The binder covers a face of the target that is mostly basic. Arginines and lysines stand on its strands, and beside them run loops of small polar residues and prolines, with an occasional acid among them. The target is UPF0235 protein A2W26_06695, a bacterial protein, and the binder is a small helical protein of 94 residues. Every structure and every outcome below is computed, judged at the modelled interface, and none has been measured.

Target sequence: MCVGVRVSPSSSRVEVRGPYGERLKVALSAPPEDNRANHQLEEVLAEWLDVGREQVGVQAGHASRDKVVAFTGIDQAELRTRLERLLRERQERTGAR
Starting binder sequence: SSLYERFVIAMLKVFDLLVKNGYITEEEKNNLVDEDDIIDNFELAVKLAKKGLSDEEIIKNIVKRYESDLSKKVRKVLFEYMMKNLKEIIEELQ

In silico complex, binder last:
Amino acid sequence: MCVGVRVSPSSSRVEVRGPYGERLKVALSAPPEDNRANHQLEEVLAEWLDVGREQVGVQAGHASRDKVVAFTGIDQAELRTRLERLLRERQERTGAR
Amino acid sequence: SSLYERFVIAMLKVFDLLVKNGYITEEEKNNLVDEDDIIDNFELAVKLAKKGLSDEEIIKNIVKRYESDLSKKVRKVLFEYMMKNLKEIIEELQ
């Protein structure tokens, strides 16, 4: 399954920032140089979605803020459920009340 | 703070100038610059000022955040607009 991701590099925060159209908006502390933001993105998505690091890879947009991330070895409906939970938890932290 | 508020106003002005002068579209500006992006720029400026970088060096680092979004030509114009509109604000961080 592929997920569109919009990245903000060199941020003071590492967090999900919400939906961004059909994509996931993510802030990263890594700079854009030398694939560092890509590696951090893969690492944090693996952690947040509770999958192995080897199950997550940037497939397109290596030099762009707009990336495509592939997930392998996880059921598509289960991944969607975890993504919805991740976004709901962000909304509850920022949009309480 | 009024310093942060001045930073927000100046940042929006800089990107509006890019639109006005035909370097980016309004849609491109809206996709690049939102509240989160301005916060990231301000926090980067504060961090680098604490490290003792000059206002020029700080602005170069802010512009570098757009290297995946904007051409080198447009980033040079962005740099010039930021030097004109943000320099004094950044100096006050130091």
């Amino acid at each position: 399954m592929c997920v569109g991701v919009r990245v903000s590099p060199s941020s003071s925060r590492v967090e999900v920032r919400g939906p961004y159209g059909e994509r996931l908006k993510v802030a990263l502390s890594a700079p854009p140089e030398d694939n560092r933001a890509n590696h951090q993105l893969e690492e944090v998505l693996a952690e947040w979605l509770d999958v192995g690091r080897e199950q997550v890879g940037v497939q397109a947009g290596h030099a762009s803020r707009d990336k495509v991330v592939a997930f392998t070895g996880i059921d598509q409906a289960e991944l969607r459920t975890r993504l919805e939970r991740l976004l709901r938890e962000r909304q509850e932290r920022t949009g309480a009340r | 703070s009024s310093l942060y508020e001045r930073f927000v106003i100046a940042m929006l002005k800089v990107f509006d100038l890019l639109v006005k002068n035909g370097y980016i579209t309004e849609e491109e500006k809206n996709n690049l610059v939102d509240e989160d992006d301005i916060i990231d720029n301000f926090e980067l400026a504060v961090k680098l000022a604490k490290k003792g970088l000059s206002d020029e060096e700080i602005i170069k680092n802010i512009v570098k955040r757009y290297e995946s979004d904007l051409s080198k030509k447009v980033r040079k114009v962005l740099f010039e607009y930021m030097m004109k509109n943000l320099k004094e604000i950044i100096e006050e961080l130091q």

In the starting model, the binder's acids meet many of those basic residues. Its D34 and D36 form salt bridges with the target's K25, D37 with the target's R65, D40 with R17, E43 with R13, and D69 with both R6 and R65. Binder N31 hydrogen-bonds to Y20 and, through its backbone, to R6 and Y20. At the other end, binder K64 pairs with the target's E33, while binder R65 reaches the backbone of P9. Each candidate below is compared with the running best and replaces it only if it is predicted to bind better.

Is it true, as a colleague might suspect, that D34L/D36N/I39E binds the target more poorly than the starting design? In the start, D34 and D36 both form salt bridges with the target's K25, D36 also lies against R17, and I39 has no steady contact. Yes, the colleague is right: binding is predicted to be weaker, and the start stays the running best. The model gives no trustworthy placement for the new side chains. Losing two negative charges beside a lysine probably hurts, though three substitutions together can't be told apart.

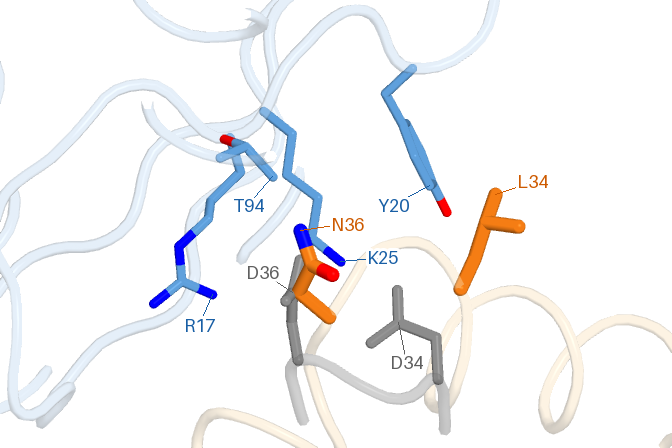
D34L and D36N near the target's R17, Y20, K25 and T94, with old side chains in gray, new ones in orange and target residues in blue. Here and below, any dashes link polar atoms that lie close in one sampled model; some don't hold up in repeat predictions, and the text doesn't count them.

Y66D: keep or toss, binding-wise? The tyrosine sits on the binder's fourth helix and only grazes the target's R65. Toss it; predicted binding worsens. The aspartate's position is too uncertain to read contacts from, and the tyrosine's light touch doesn't explain the drop.

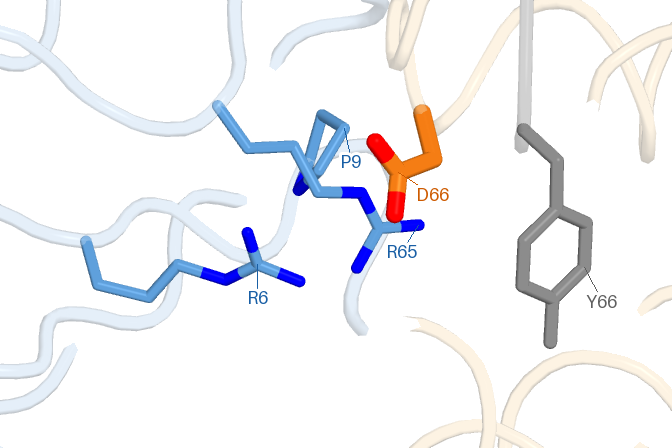
Y66D laid onto the earlier design's pose, near the target's R6, P9 and R65.

Does D34I make this a weaker binder of the target? This is a single substitution in the loop before the third helix, where D34 forms a salt bridge with the target's K25. Yes, weaker, by the model's estimate, so D34 stays. Isoleucine's contacts can't be read with confidence, but it has no charge to offer a lysine, which is the likely reason.

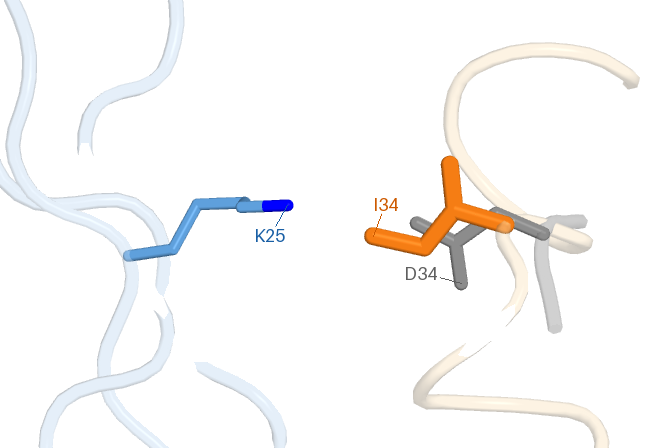
D34I beside the target's K25.

Does the D37E/D69E variant bind the target more tightly than the running best does? Both substitutions keep the negative charge and lengthen the side chain. D37 pairs with the target's R65; D69 pairs with R6 and R65 and lies against R65. Yes, more tightly, according to the prediction, and both glutamates are carried forward. E37 keeps its salt bridge and adds a hydrogen bond to S8, while E69 now hydrogen-bonds to the backbone of R65. N31 loses its backbone bond to Y20. The longer reach of glutamate may be what helps, but the pair was tested only together.

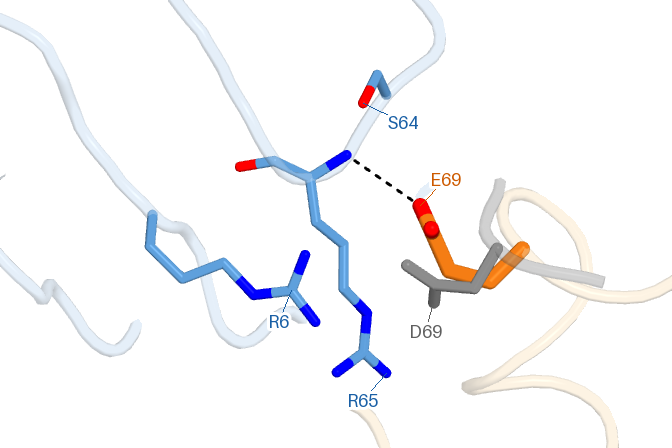
D69E near the target's R6, S64 and R65.

Rank L32Q/E69V against the running best: which binds the target more strongly? L32 only brushes the target's R6, whereas E69 hydrogen-bonds to the backbone of R65 and rests on its side chain. The running best is predicted to bind far more strongly. Neither new residue is placed reliably. Valine can neither carry a charge nor hydrogen-bond through its side chain, so its arrival among arginines is a plausible cause, though L32Q may share the blame.

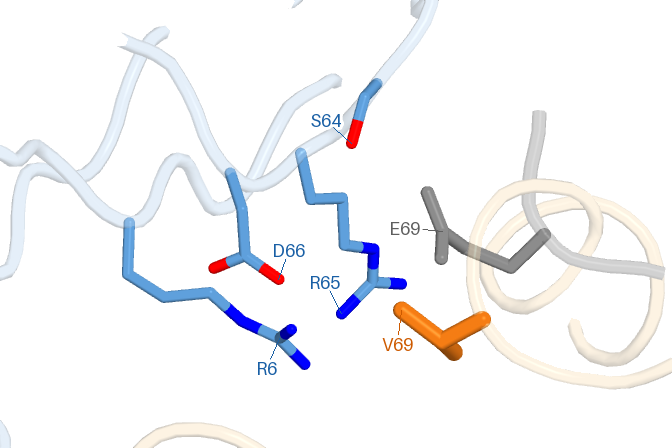
E69V near the target's R6, S64, R65 and D66.

What happens to affinity for the target when R65K is introduced into the binder? Binder R65 hydrogen-bonds to the backbone of the target's P9, packs against S10, and uses its own backbone to bond to the target's R65, despite the like charges nearby. Predicted affinity falls steeply, and the arginine stays. No dependable contacts can be listed for the lysine. Since the charge is unchanged, the loss suggests that arginine's larger, more versatile hydrogen-bonding group matters here.

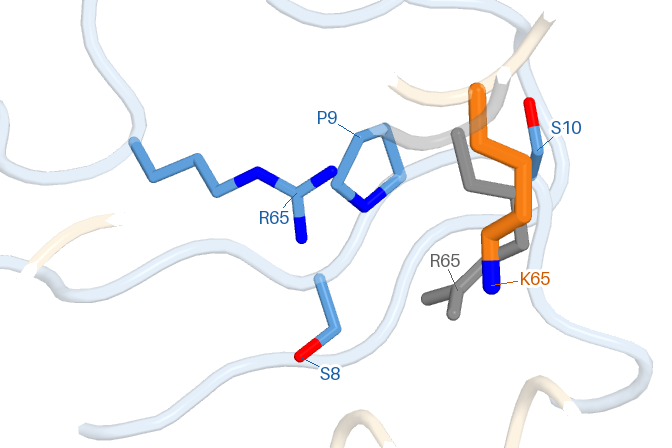
R65K near the target's S8, P9, S10 and R65.

Would a colleague be right to say that Y66Q/S68V binds the target more poorly than the running best? Y66 lightly touches the target's R65, and S68, in the following loop, skims A63 and R65. Yes, the prediction agrees: binding is weaker. Q66 still makes only that slight touch, while V68 now packs against S64. A new contact has appeared and the candidate still loses, so the contacts don't explain this one.

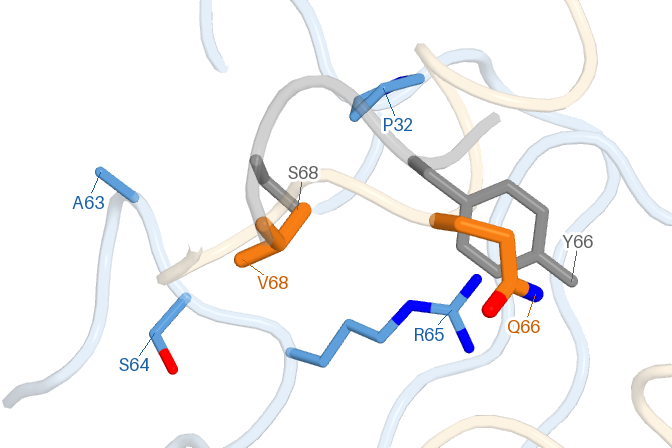
Y66Q and S68V near the target's P32, A63, S64 and R65.

D36P/R65Q: keep or toss? D36 pairs with the target's K25 and lies along R17, and binder R65 holds the backbone of P9. Toss; binding is predicted to be much worse. The model is unsure where either new side chain goes. Both substitutions remove a charge, and proline also fits poorly within most helices, so either could be responsible.

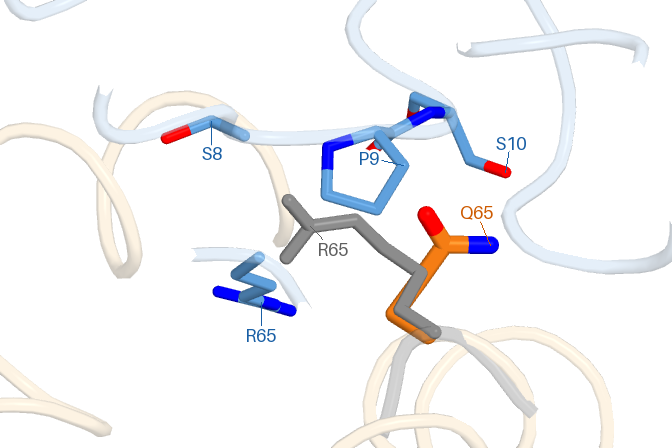
R65Q laid onto the earlier design's pose, near the target's S8, P9, S10 and R65.

Does N31Q/R65Y/E67L make this binder a weaker one? N31 bonds to the target's Y20 and, through its backbone, to R6. Binder R65 holds the backbone of P9, and E67 packs on P32 while its charge sits close to that of the target's E33. Yes, weaker, the model predicts. It doesn't settle on a clear arrangement for the three newcomers. Tyrosine lacks arginine's positive charge, a likely handicap, but the effects of the three can't be separated.

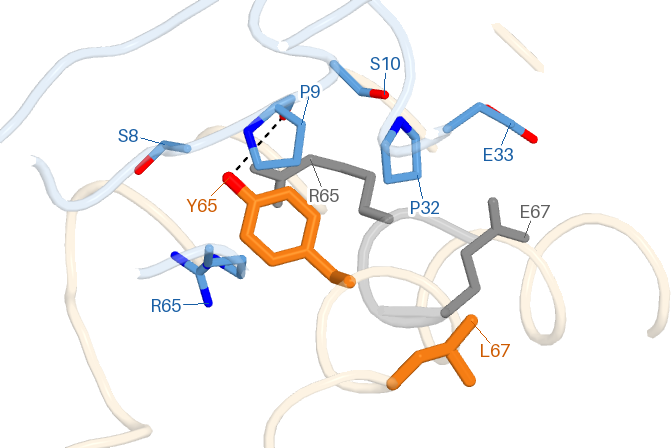
R65Y and E67L near the target's S8, P9, S10, P32, E33 and R65.

Does the V33I variant bind the target more tightly than the running best? V33 sits in the loop before the third helix and has no steady contact with the target. Yes, more tightly, as predicted, and I33 is carried forward. The isoleucine doesn't touch the target either. What changes is elsewhere: binder R65 gains a hydrogen bond to the backbone of S10. Any benefit is presumably indirect, and the contacts don't show how it arises.

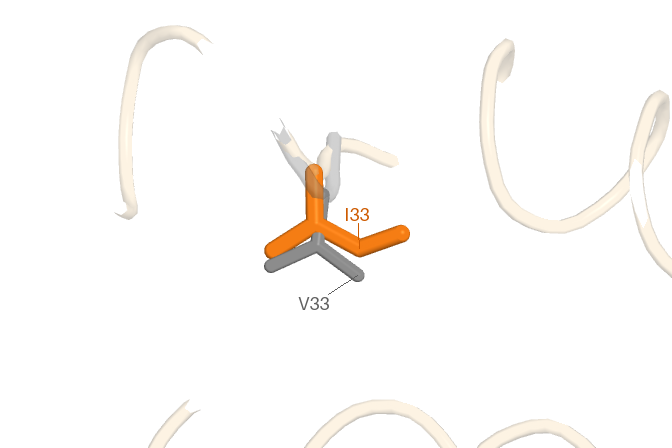
V33I, with no target residue close enough to be drawn.

Rank D36E against the running best: which looks stronger? D36 forms a salt bridge with the target's K25 and packs against both K25 and R17. Neither; the two are predicted to be about equal, so D36 stays for now. E36 keeps the K25 salt bridge and the packing on R17, and adds a salt bridge with R90. Both acids offer the same charge to the same basic cluster, which fits the tie.

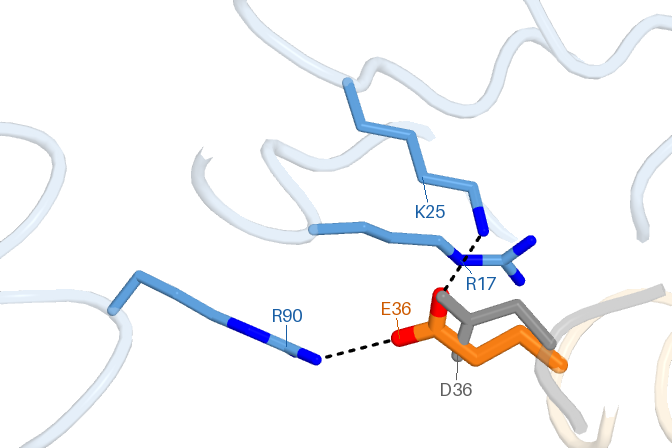
D36E near the target's R17, K25 and R90.

What happens to affinity when Y66D is introduced into this newer background, with E37, E69 and I33 in place? Y66 now packs against the target's R65 instead of just grazing it. Affinity is predicted to fall sharply. The aspartate again has no reliable placement. Losing the tyrosine's packing may contribute, though that is a thin explanation for so large a drop.

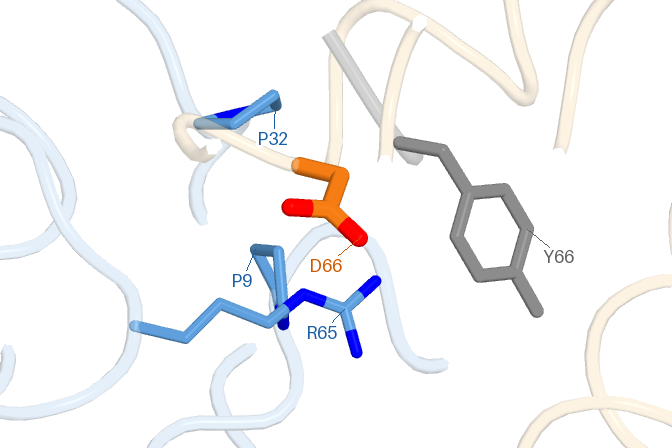
Y66D laid onto the earlier design's pose, near the target's P9, P32 and R65.

Is the R65Y variant a poorer binder than the running best, as a colleague might argue? This time the substitution comes alone. Binder R65 hydrogen-bonds to the backbones of P9 and S10, and its own backbone bonds to the target's R65. Yes, and by a wide margin in the prediction. The tyrosine's contacts are too uncertain to describe. An aromatic ring with a single hydroxyl probably can't replace arginine's charge and multiple hydrogen bonds.

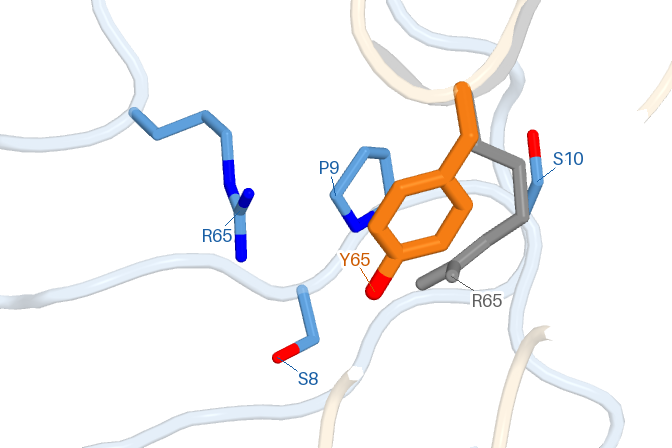
R65Y near the target's S8, P9, S10 and R65.

D36E/E67M/S68G: keep or toss? D36 pairs with K25, E67 rests on P32 with its charge near the target's E33, and S68 barely meets A63 and R65. Keep; predicted binding improves, and all three are carried forward. E36 holds on to K25 and R17, M67 packs on both P32 and E33, and G68 makes only slight contact with A63 and S64. Binder R65 loses its bond to the backbone of S10. Replacing an acid near E33 with a neutral, greasy side chain may help. D36E alone made no real difference earlier, but the trio doesn't reveal which member matters.

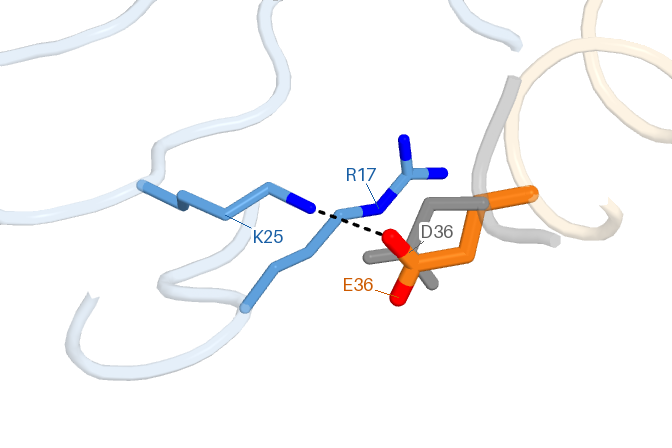
D36E near the target's R17 and K25.

Does L44H make this a weaker binder of the target? L44, on the third helix, lightly touches the target's S10. Yes, weaker, in the model's view, and the leucine stays. H44 makes the same faint contact with S10, so the listed contacts give no reason for the loss.

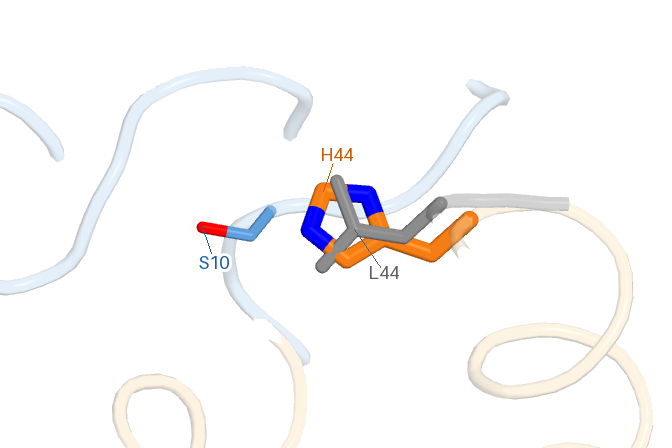
L44H beside the target's S10.

Does M67R/E69Q bind more tightly than the running best? M67 packs on P32 and E33, while E69 forms a salt bridge with the target's R6 and packs on R65, with D66's like charge close by. No, far less tightly, the prediction says. R67 only skims E33 despite their opposite charges, and Q69 bonds to and packs on R65 but no longer pairs with R6. The lost packing and the lost negative charge are both plausible causes, and they can't be separated.

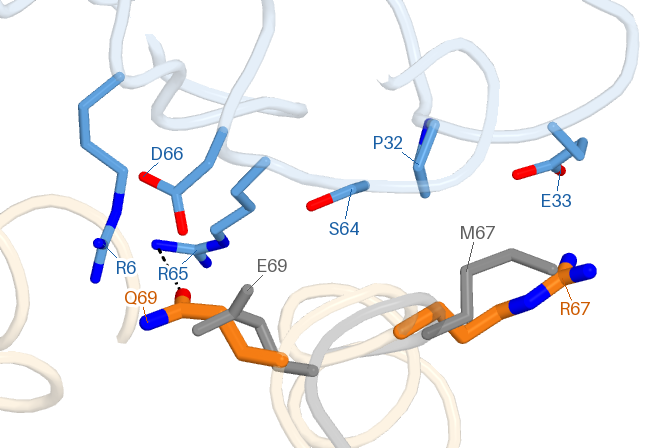
M67R and E69Q near the target's R6, P32, E33, S64, R65 and D66.

Rank Y66D against the running best, now that E36, M67 and G68 are in place: which binds the target more strongly? Y66 is back to a light touch on the target's R65. The variant is predicted to be stronger, and D66 is carried forward. D66 itself still barely touches R65. The larger changes are nearby: M67 now also packs on P9 and S64 and shares a backbone-to-backbone hydrogen bond with S64. In exchange, binder R65 loses its backbone bond to the target's R65, and E69 no longer packs there. The same substitution lost in two earlier backgrounds, so its value seems to depend on its neighbors, perhaps on the loop that now carries M67 and G68.

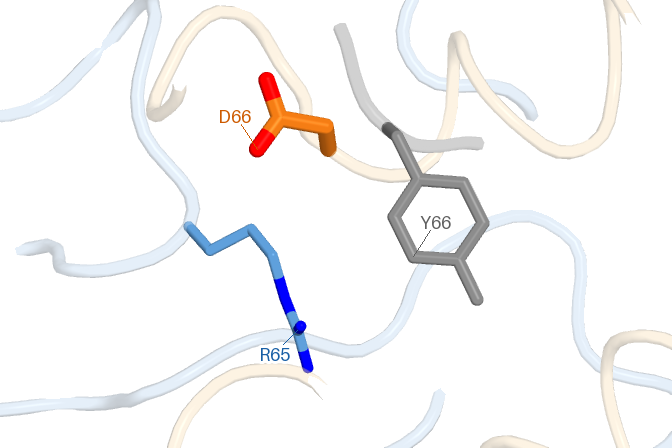
Y66D beside the target's R65.

That candidate is the overall best, predicted to bind far better than the start. It carries V33I, D36E, D37E, Y66D, E67M, S68G and D69E.

Final binder sequence: SSLYERFVIAMLKVFDLLVKNGYITEEEKNNLIDEEEIIDNFELAVKLAKKGLSDEEIIKNIVKRDMGELSKKVRKVLFEYMMKNLKEIIEELQ

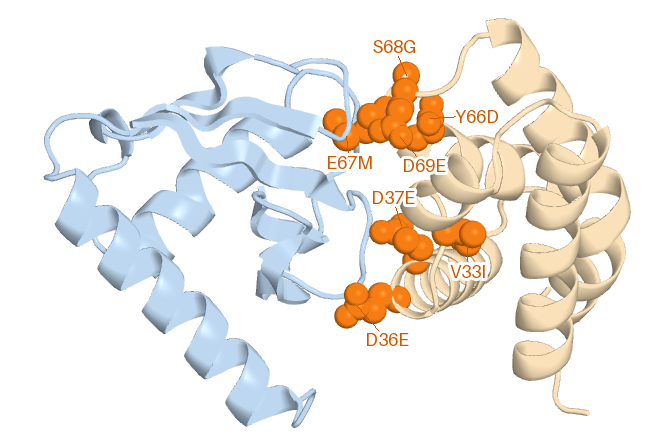
The whole final complex, with the target in pale blue, the binder in pale orange, and the side chains that differ from the start as orange spheres.

What does this target want from a binder? Above all, the predictions favor acids facing its basic patch. Position 34 needs its aspartate for K25, since isoleucine alone weakened binding. Position 36 accepts aspartate or glutamate against R17 and K25, while the neutral replacements there appeared only in losing combinations. Glutamate serves well at 37, near S8 and R65, and at 69, near R6, where valine and glutamine both came with large losses, though never alone. D40 and E43 also bond to the loop at S11 and S12, but were never varied.

Position 65 calls for arginine to grip the backbone of P9. Lysine and tyrosine each failed badly there on their own, so neither charge nor bulk alone seems to be enough. Near P32 and E33, a flexible nonpolar side chain such as methionine at 67 looks favorable, though it was only tested alongside other changes. Leucine is the better choice at 44, for reasons the contacts don't show. Avoid stripping acids from the basic patch or replacing the arginine at 65, and retest position 66 whenever its surroundings change, because there the same aspartate went from harmful to helpful in the predictions.